A tryptophan on a target helix is the bulkiest residue of this site on bovine Bcl-2-related protein A1, a surface that mixes nonpolar and charged side chains. The starting design was a helical minibinder of 63 residues. All structures, and all verdicts on whether a swap helped, hurt or left binding alone, were computed rather than measured.

Target sequence: MTDTEFGYVHGLAEDYLKYVLQIQQPGSKPSKTSRVLQDVASSVQDEVERTLKQCLDKFDVVSVDTARTIFNQVMEKEFEDGIVNWGRIVTIFAFEGILTKKLLGKCIASDMDMCKDISFFVAEFITENTGEWIKQNGGWENGFVKKFETKSGWLTFLEVTGKICETLCRLKQYY

Starting binder: MTKEEQVKEYMKRIVDILVKNGANEKELEIGVESYRIVLIELYGYEDPEEQIEELREYFEENR

A model of the two together, with the target as the first chain:
Amino acid sequence: MTDTEFGYVHGLAEDYLKYVLQIQQPGSKPSKTSRVLQDVASSVQDEVERTLKQCLDKFDVVSVDTARTIFNQVMEKEFEDGIVNWGRIVTIFAFEGILTKKLLGKCIASDMDMCKDISFFVAEFITENTGEWIKQNGGWENGFVKKFETKSGWLTFLEVTGKICETLCRLKQYY
Amino acid sequence: MTKEEQVKEYMKRIVDILVKNGANEKELEIGVESYRIVLIELYGYEDPEEQIEELREYFEENR
Repeated sequence: MTDTEFGYVHGLAEDYLKYVLQIQQPGSKPSKTSRVLQDVASSVQDEVERTLKQCLDKFDVVSVDTARTIFNQVMEKEFEDGIVNWGRIVTIFAFEGILTKKLLGKCIASDMDMCKDISFFVAEFITENTGEWIKQNGGWENGFVKKFETKSGWLTFLEVTGKICETLCRLKQYY
Repeated sequence: MTKEEQVKEYMKRIVDILVKNGANEKELEIGVESYRIVLIELYGYEDPEEQIEELREYFEENR
């Protein structure tokens, strides 16, 4: 399926970051998949940010390299039990959005370069850790869109907030 | 806002989400477990059973 290839996933991750940062994308409309993803992931992101503000404020995300390290540690912890589902995949996008907002204005790279670099290591993680599951579960267009086009990610928000909180609070002791 | 006020507001947001979406008992327990973890790890509670019972009561009152 072409929608499970790295380039497609990288595009989704980059589109989400541009959406989060309110970067105008002249000359193109987001795909239905990207629109649905932006809708559900931003809802999850907003609630996680609100709930975990105190914890997140203690992390000093000052470079793309720091963002990559934190991203990989949190997401590796979330997926270490081997369970994959669309809700957990949505949290990957929500968390990249959180890290990117924290980095905004603190790194010397342009906002566009930042979005490309962050979405690249996000797409690497998704492809390596969830790519086969996505293929087996209808891909983005026949699996993800059909699950979320009429639903919010409300249960995902509740479940994810606890796991991210636990990971971030324990990671803080090392930074 | 005080820690207790923040925790109460968080509890209310969780319950609002659960009620609006018609959460069943299994889904309620997912919310409870996430609440417990946040209270322990973020807010420093050692044993938040009173806070959890308040959440359950609030859910029953509003379901």

Each round modified the reference, meaning the best design so far, and swaps were carried forward only where stated.

In round 1, Leu28 to Ala in the binder's second helix was predicted to be severely damaging. The leucine had made no consistent target contact, yet the variant could not be placed reliably. The contacts did not explain this, though the leucine may support the binder's own fold.

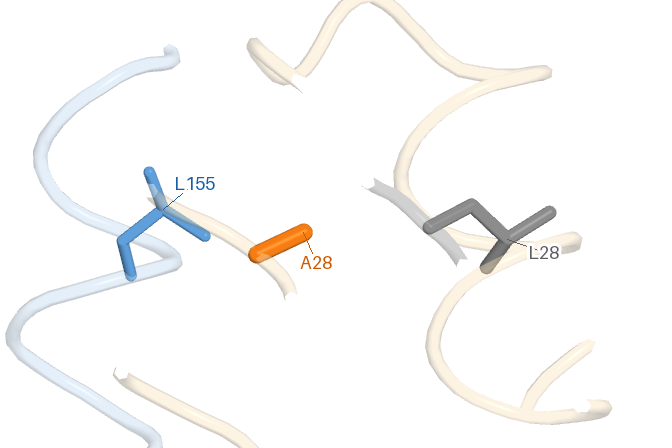
Leu28 to Ala, with the old binder overlaid on the new pose, the old side chain gray, the new one orange and target Leu155 blue. In every panel, a dashed line is a polar contact in that particular model; some don't hold up in repeat predictions, and the text doesn't count them.

Glu27 to Trp, one position earlier, was predicted to be neutral in round 2. The glutamate had rested against target Trp154 and Leu155, whereas the larger ring met only Leu155. Elsewhere, gains at target Phe157 may have offset further losses at Trp154.

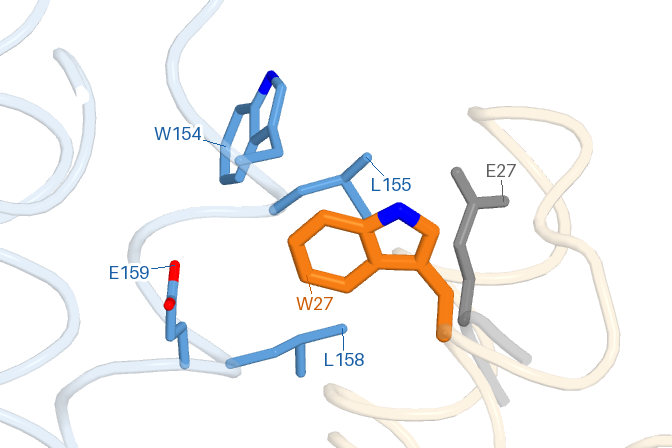
Glu27 to Trp with target Trp154, Leu155, Leu158 and Glu159.

Round 3 combined Ala23 to Phe in the loop with Glu27 to Val and Ser34 to Arg in the second helix, and the prediction was severely damaging. No dependable binding arrangement emerged. Ser34 had hydrogen-bonded to the target backbone at Leu158 and Gly162, where arginine might lack room, but that swap was not isolated.

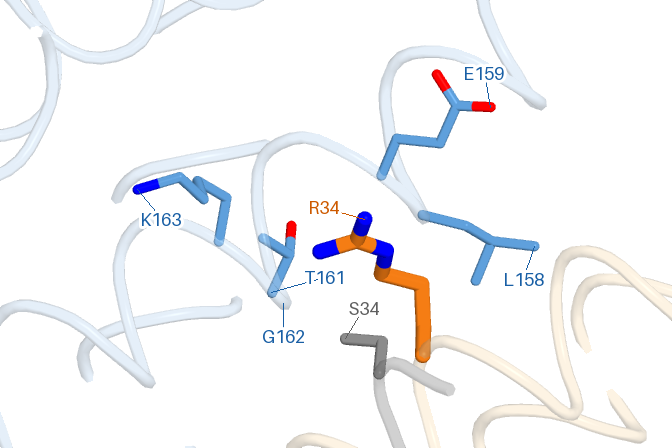
Ser34 to Arg with target Leu158, Thr161 and Gly162.

Ser34 to Asn, in round 4, was predicted to be tolerated. The asparagine kept the backbone hydrogen bond to target Leu158 and also lay against that residue, while the bond to Gly162 disappeared. Either small polar side chain seemed to fit.

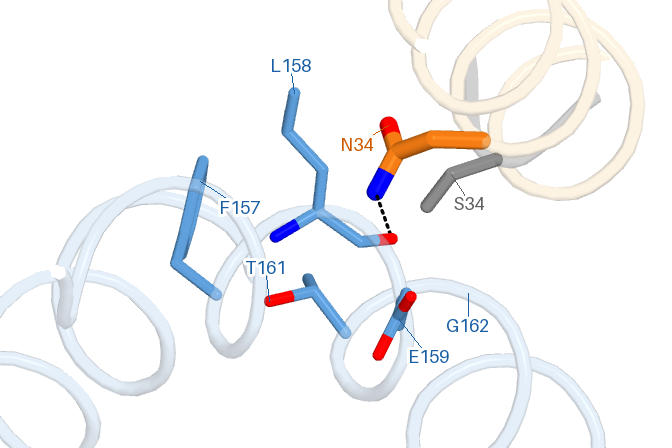
Ser34 to Asn with the target stretch around Leu158 and Gly162.

For Ile17 to Val in the first helix, round 5 predicted little change. Shorter by one carbon, valine lost target Phe157 but still reached Trp154 and Leu158, and binder Asn21 gained a hydrogen bond to Trp154.

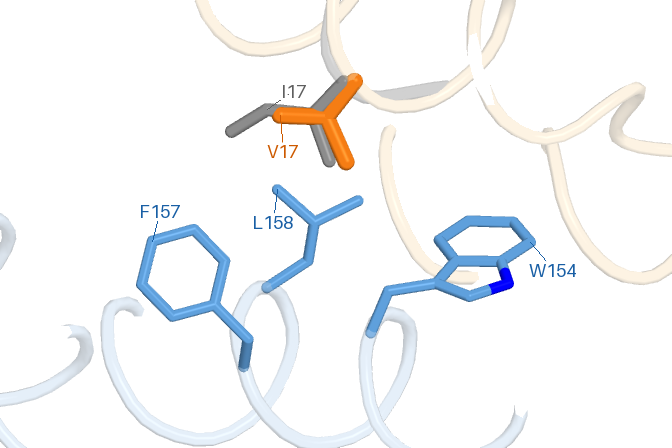
Ile17 to Val with target Trp154, Phe157 and Leu158.

Round 6 tested Glu27 to Val alone, which was predicted to be tolerated. Valine gave up target Trp154 and only grazed Leu155, suggesting that the glutamate's contacts were dispensable. This swap by itself could not account for round 3.

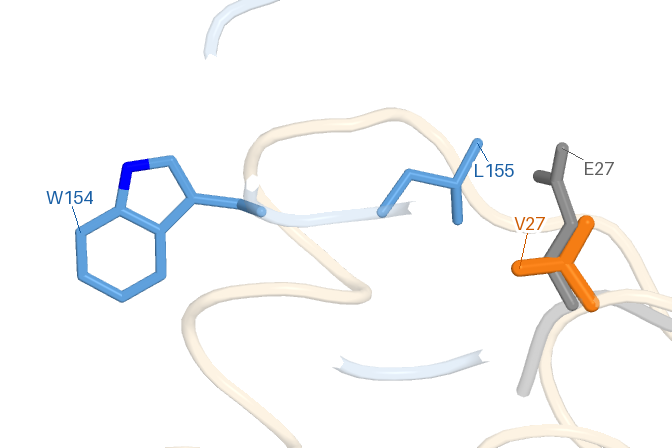
Glu27 to Val with target Trp154 and Leu155.

Ile30 to Arg, in the second helix, was predicted to be damaging in round 7. Isoleucine had lain against target Leu155 and Glu159. Arginine merely brushed Glu159 and formed no salt bridge, so nonpolar contact was apparently surrendered without any return from the opposite charges.

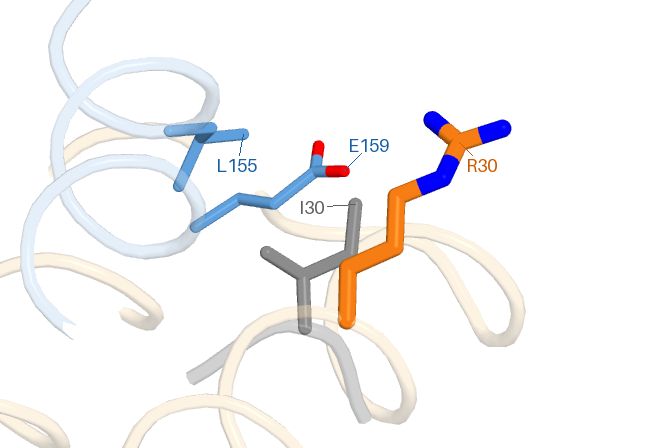
Ile30 to Arg with target Leu155 and Glu159.

Round 8 made three first-helix swaps, Arg13 to Met, Ile17 to Arg and Asn21 to Leu, which together were predicted to be strongly advantageous. Binder Arg13 had sat near the similarly charged target Arg50, whereas methionine met target Trp154. The new Arg17 lost the isoleucine's contacts with target Phe157 and Leu158, kept Trp154 and formed a salt bridge with Glu47, although it too lay near Arg50. Leu21 offered the same tryptophan a nonpolar neighbor in place of an amide. Better coverage of that ring and the relocated charge were both plausible causes, but could not be separated. This design became the reference.

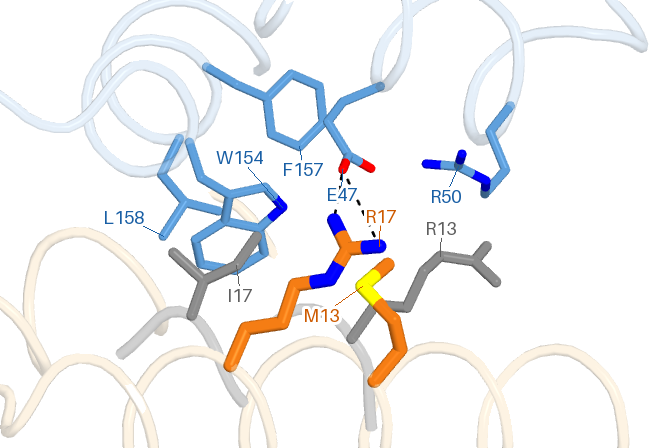
Ile17 to Arg and Arg13 to Met with target Glu47, Arg50 and Trp154.

In round 9, the second-helix swaps Leu28 to Phe, Glu41 to Phe and Leu42 to Lys were jointly predicted to be damaging. Position 28 still had no lasting target contact. Phe41 stayed against target Glu166 and Cys169 and touched Arg170 without the former salt bridge. Lys42 exchanged a nonpolar contact with target Cys169 for a hydrogen bond to the Thr51 backbone. No single swap could be blamed.

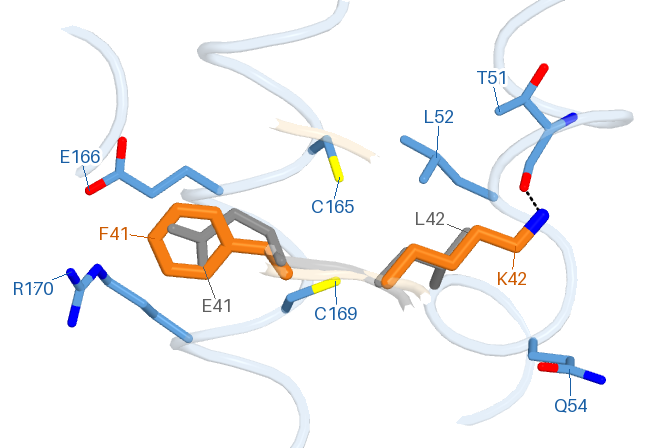
Glu41 to Phe and Leu42 to Lys with target Thr51, Glu166, Cys169 and Arg170.

Met13 to Trp followed in round 10 and was predicted to be slightly advantageous. Where methionine had reached only target Trp154, the broad indole also met Glu47, Arg50 and Phe157, which probably explained the small gain. The swap entered the reference.

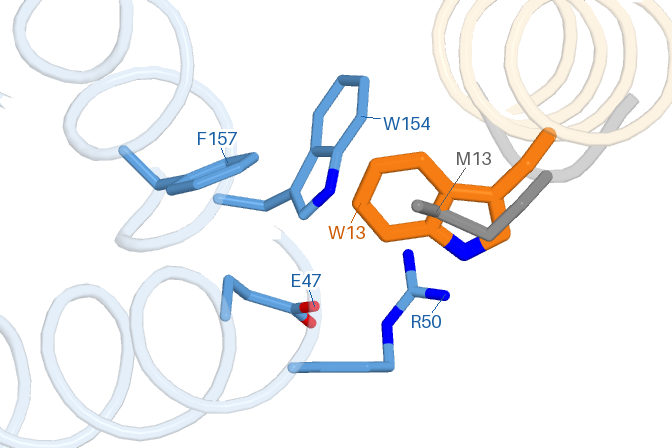
Met13 to Trp with target Glu47, Arg50, Trp154 and Phe157.

Trp13 to Glu, Arg17 to Pro and, in the second helix, Ile37 to Asp made up round 11, with a severely damaging predicted effect. The binder had no trustworthy placement. Each swap carried a plausible cost: glutamate replaced a ring beside target Glu47, proline could disrupt the helix facing Trp154, and aspartate put a charge where isoleucine had covered Gly162.

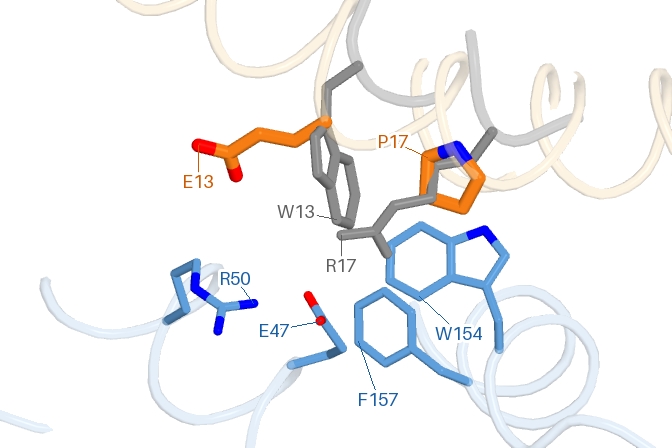
Trp13 to Glu and Arg17 to Pro with target Glu47, Arg50 and Trp154.

In round 12, Arg17 to Leu was predicted to be severely damaging, leaving the bound position uncertain. In this reference the arginine touched target Trp154 but no longer showed its salt bridge. That contact hardly explained so large a loss, particularly as isoleucine and valine had both been accommodated in the starting background.

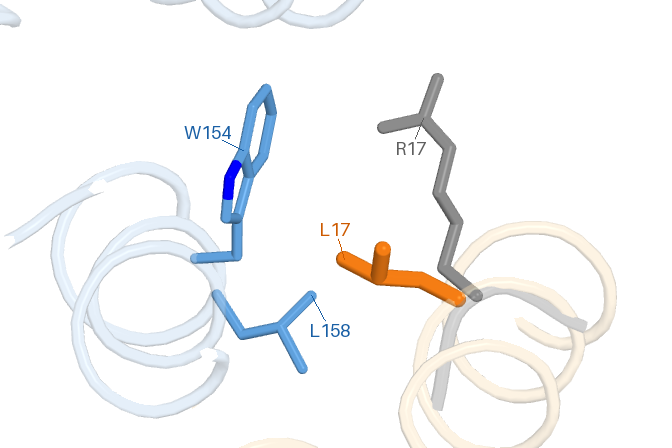
Arg17 to Leu with target Trp154 and Leu158, the old binder overlaid on the new pose.

Trp13 to Tyr was predicted to be slightly advantageous in round 13. Tyrosine no longer lay against target Arg50 or Phe157, but stayed beside Trp154 and hydrogen-bonded to both it and Glu47. These bonds seemed to outweigh the smaller ring surface, and the variant became the reference.

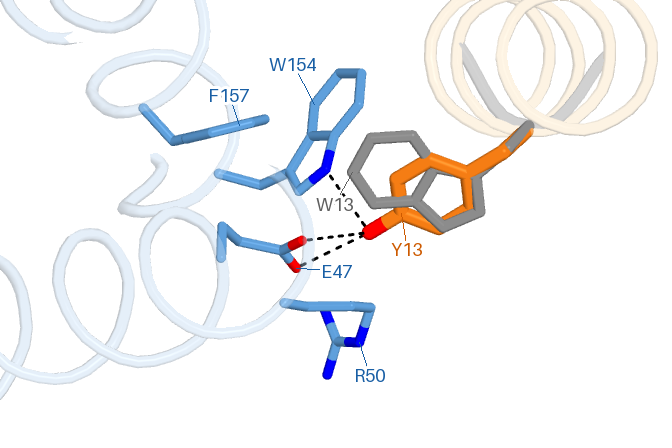
Trp13 to Tyr with target Glu47, Arg50, Trp154 and Phe157.

Round 14 changed Arg17 to Tyr, a swap predicted to be severely damaging. Arginine had leaned on target Trp154, and no credible complex was obtained with the ring in its place. Its charge or flexible reach may have mattered in this background.

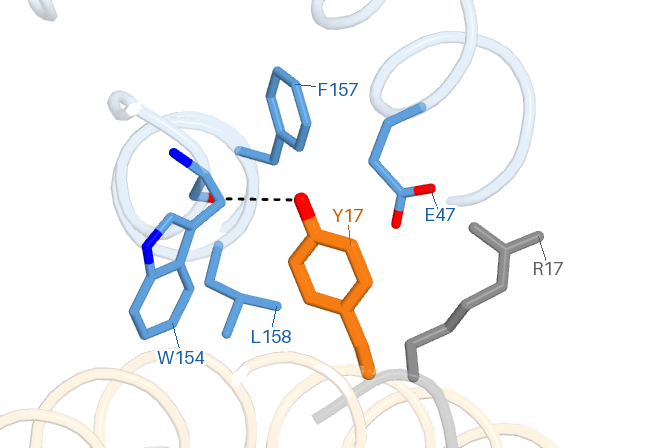
Arg17 to Tyr with target Glu47, Trp154, Phe157 and Leu158.

With Tyr13 to Phe in round 15, the predicted effect was damaging. Phenylalanine contacted target Glu47, Arg50 and Trp154 but made none of the tyrosine's hydrogen bonds. Because the two differ only by a hydroxyl, the result suggested that this group contributed.

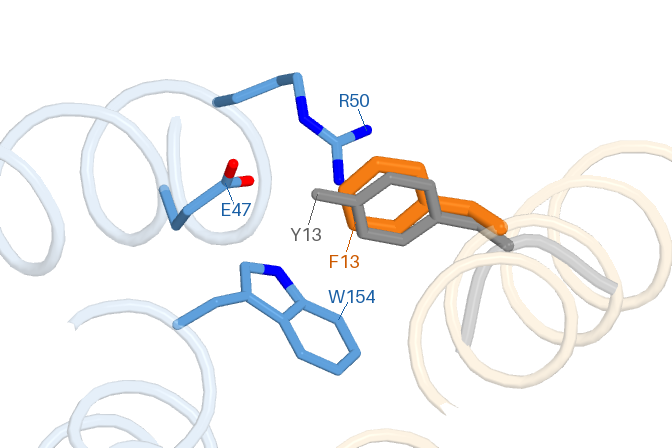
Tyr13 to Phe with target Glu47, Arg50 and Trp154.

Ile14 to Met, in the first helix, was predicted to be neutral in round 16. Isoleucine had skimmed target Trp154, and methionine made similarly faint contact with Trp154 and Leu158. Binder Tyr13 and Leu21 lost their hold on Trp154, perhaps compensated by gains such as a hydrogen bond from binder Ser34 to target Thr161.

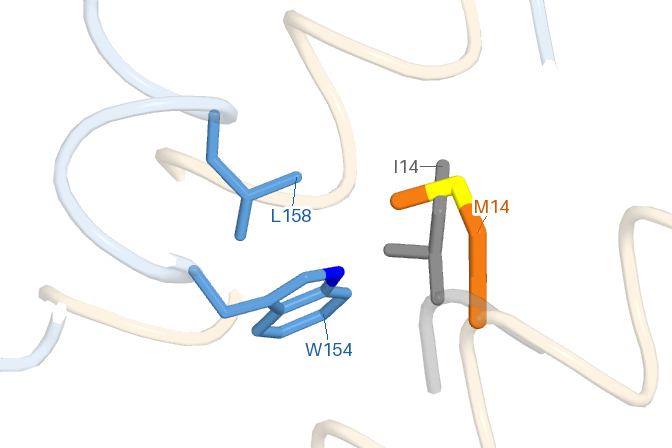
Ile14 to Met with target Trp154 and Leu158.

Round 17 joined Tyr13 to Phe with Val38 to Phe and Glu41 to Trp in the second helix, a set predicted to be severely damaging. Position 13 again lost its hydrogen bonds, and Trp41 touched target Arg170 without a salt bridge. Phe38 reached beyond target Cys165 to Leu52 and Thr161, while binder Leu18, Ser34 and Leu42 lost contacts. The loss exceeded that from Phe13 alone, so the added bulk may have disturbed the fit.

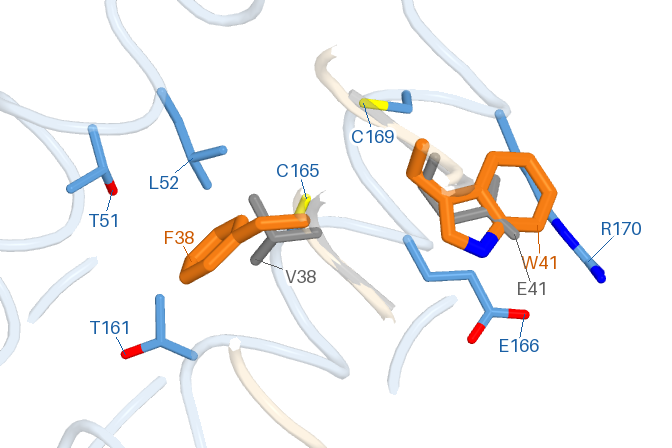
Glu41 to Trp and Val38 to Phe with target Leu52, Thr161, Cys165 and Arg170.

On its own in round 18, Glu41 to Phe was predicted to be tolerated. The ring lay against target Glu166, Cys169 and Arg170, and losing the salt bridge to Arg170 may have been balanced by removing repulsion from Glu166. This pointed toward the swaps at 28 or 42 in round 9, although the reference had since changed.

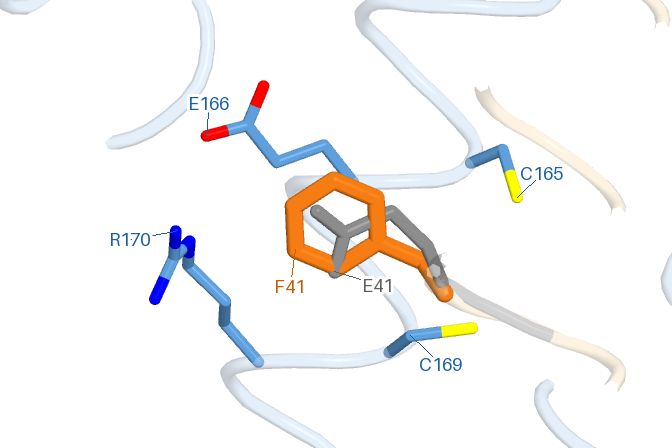
Glu41 to Phe with target Cys165, Glu166, Cys169 and Arg170.

In round 19, Tyr13 to Arg, Ile37 to Tyr and Leu42 to Met were together predicted to be severely damaging, and the binder could not be positioned with confidence. Arginine may have restored repulsion from target Arg50, tyrosine may have crowded Gly162, and methionine may have altered the fit at Leu52 and Cys169. Their shares remained unresolved.

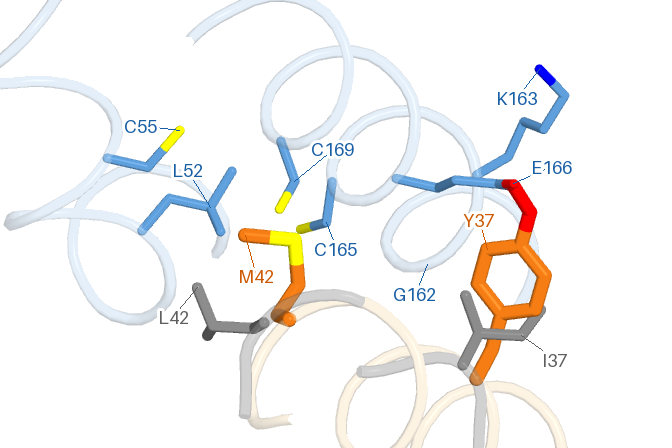
Leu42 to Met and Ile37 to Tyr with target Leu52, Gly162 and Cys169.

The best design overall came from round 13 and differed from the start by Arg13 to Tyr, Ile17 to Arg and Asn21 to Leu. It was predicted to bind far better than the start, with moderate confidence in the modelled interface.

Final binder: MTKEEQVKEYMKYIVDRLVKLGANEKELEIGVESYRIVLIELYGYEDPEEQIEELREYFEENR

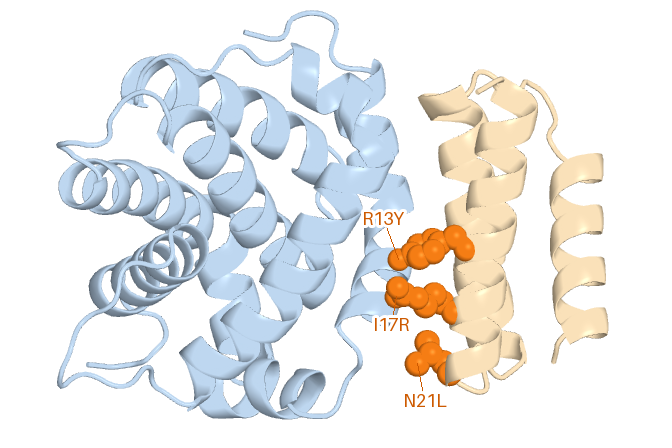
The whole final complex, with the target pale blue, the binder pale orange and the side chains that differ from the start as orange spheres.

The predictions favored a first helix that surrounded target Trp154 with binder Tyr13, Arg17, Leu18 and Leu21. Position 13 did best with an aromatic ring whose hydroxyl could hydrogen-bond near target Glu47. Position 17 strongly preferred arginine to leucine or tyrosine in the later designs, while the value of Leu21 was never isolated.

Along the second helix, the favored design kept aliphatic side chains: Ile30 against target Leu158 and Glu159, Ile37 against Gly162, Val38 against Cys165, and Leu42 against Leu52 and Cys169. A small polar residue suited binder position 34, and positions 14, 27 and 41 accepted single swaps without gain. The predictions argued against arginine at 30, alanine at 28 despite its lack of steady target contact, and combinations that added charge or bulk at 34, 37, 38 or 42.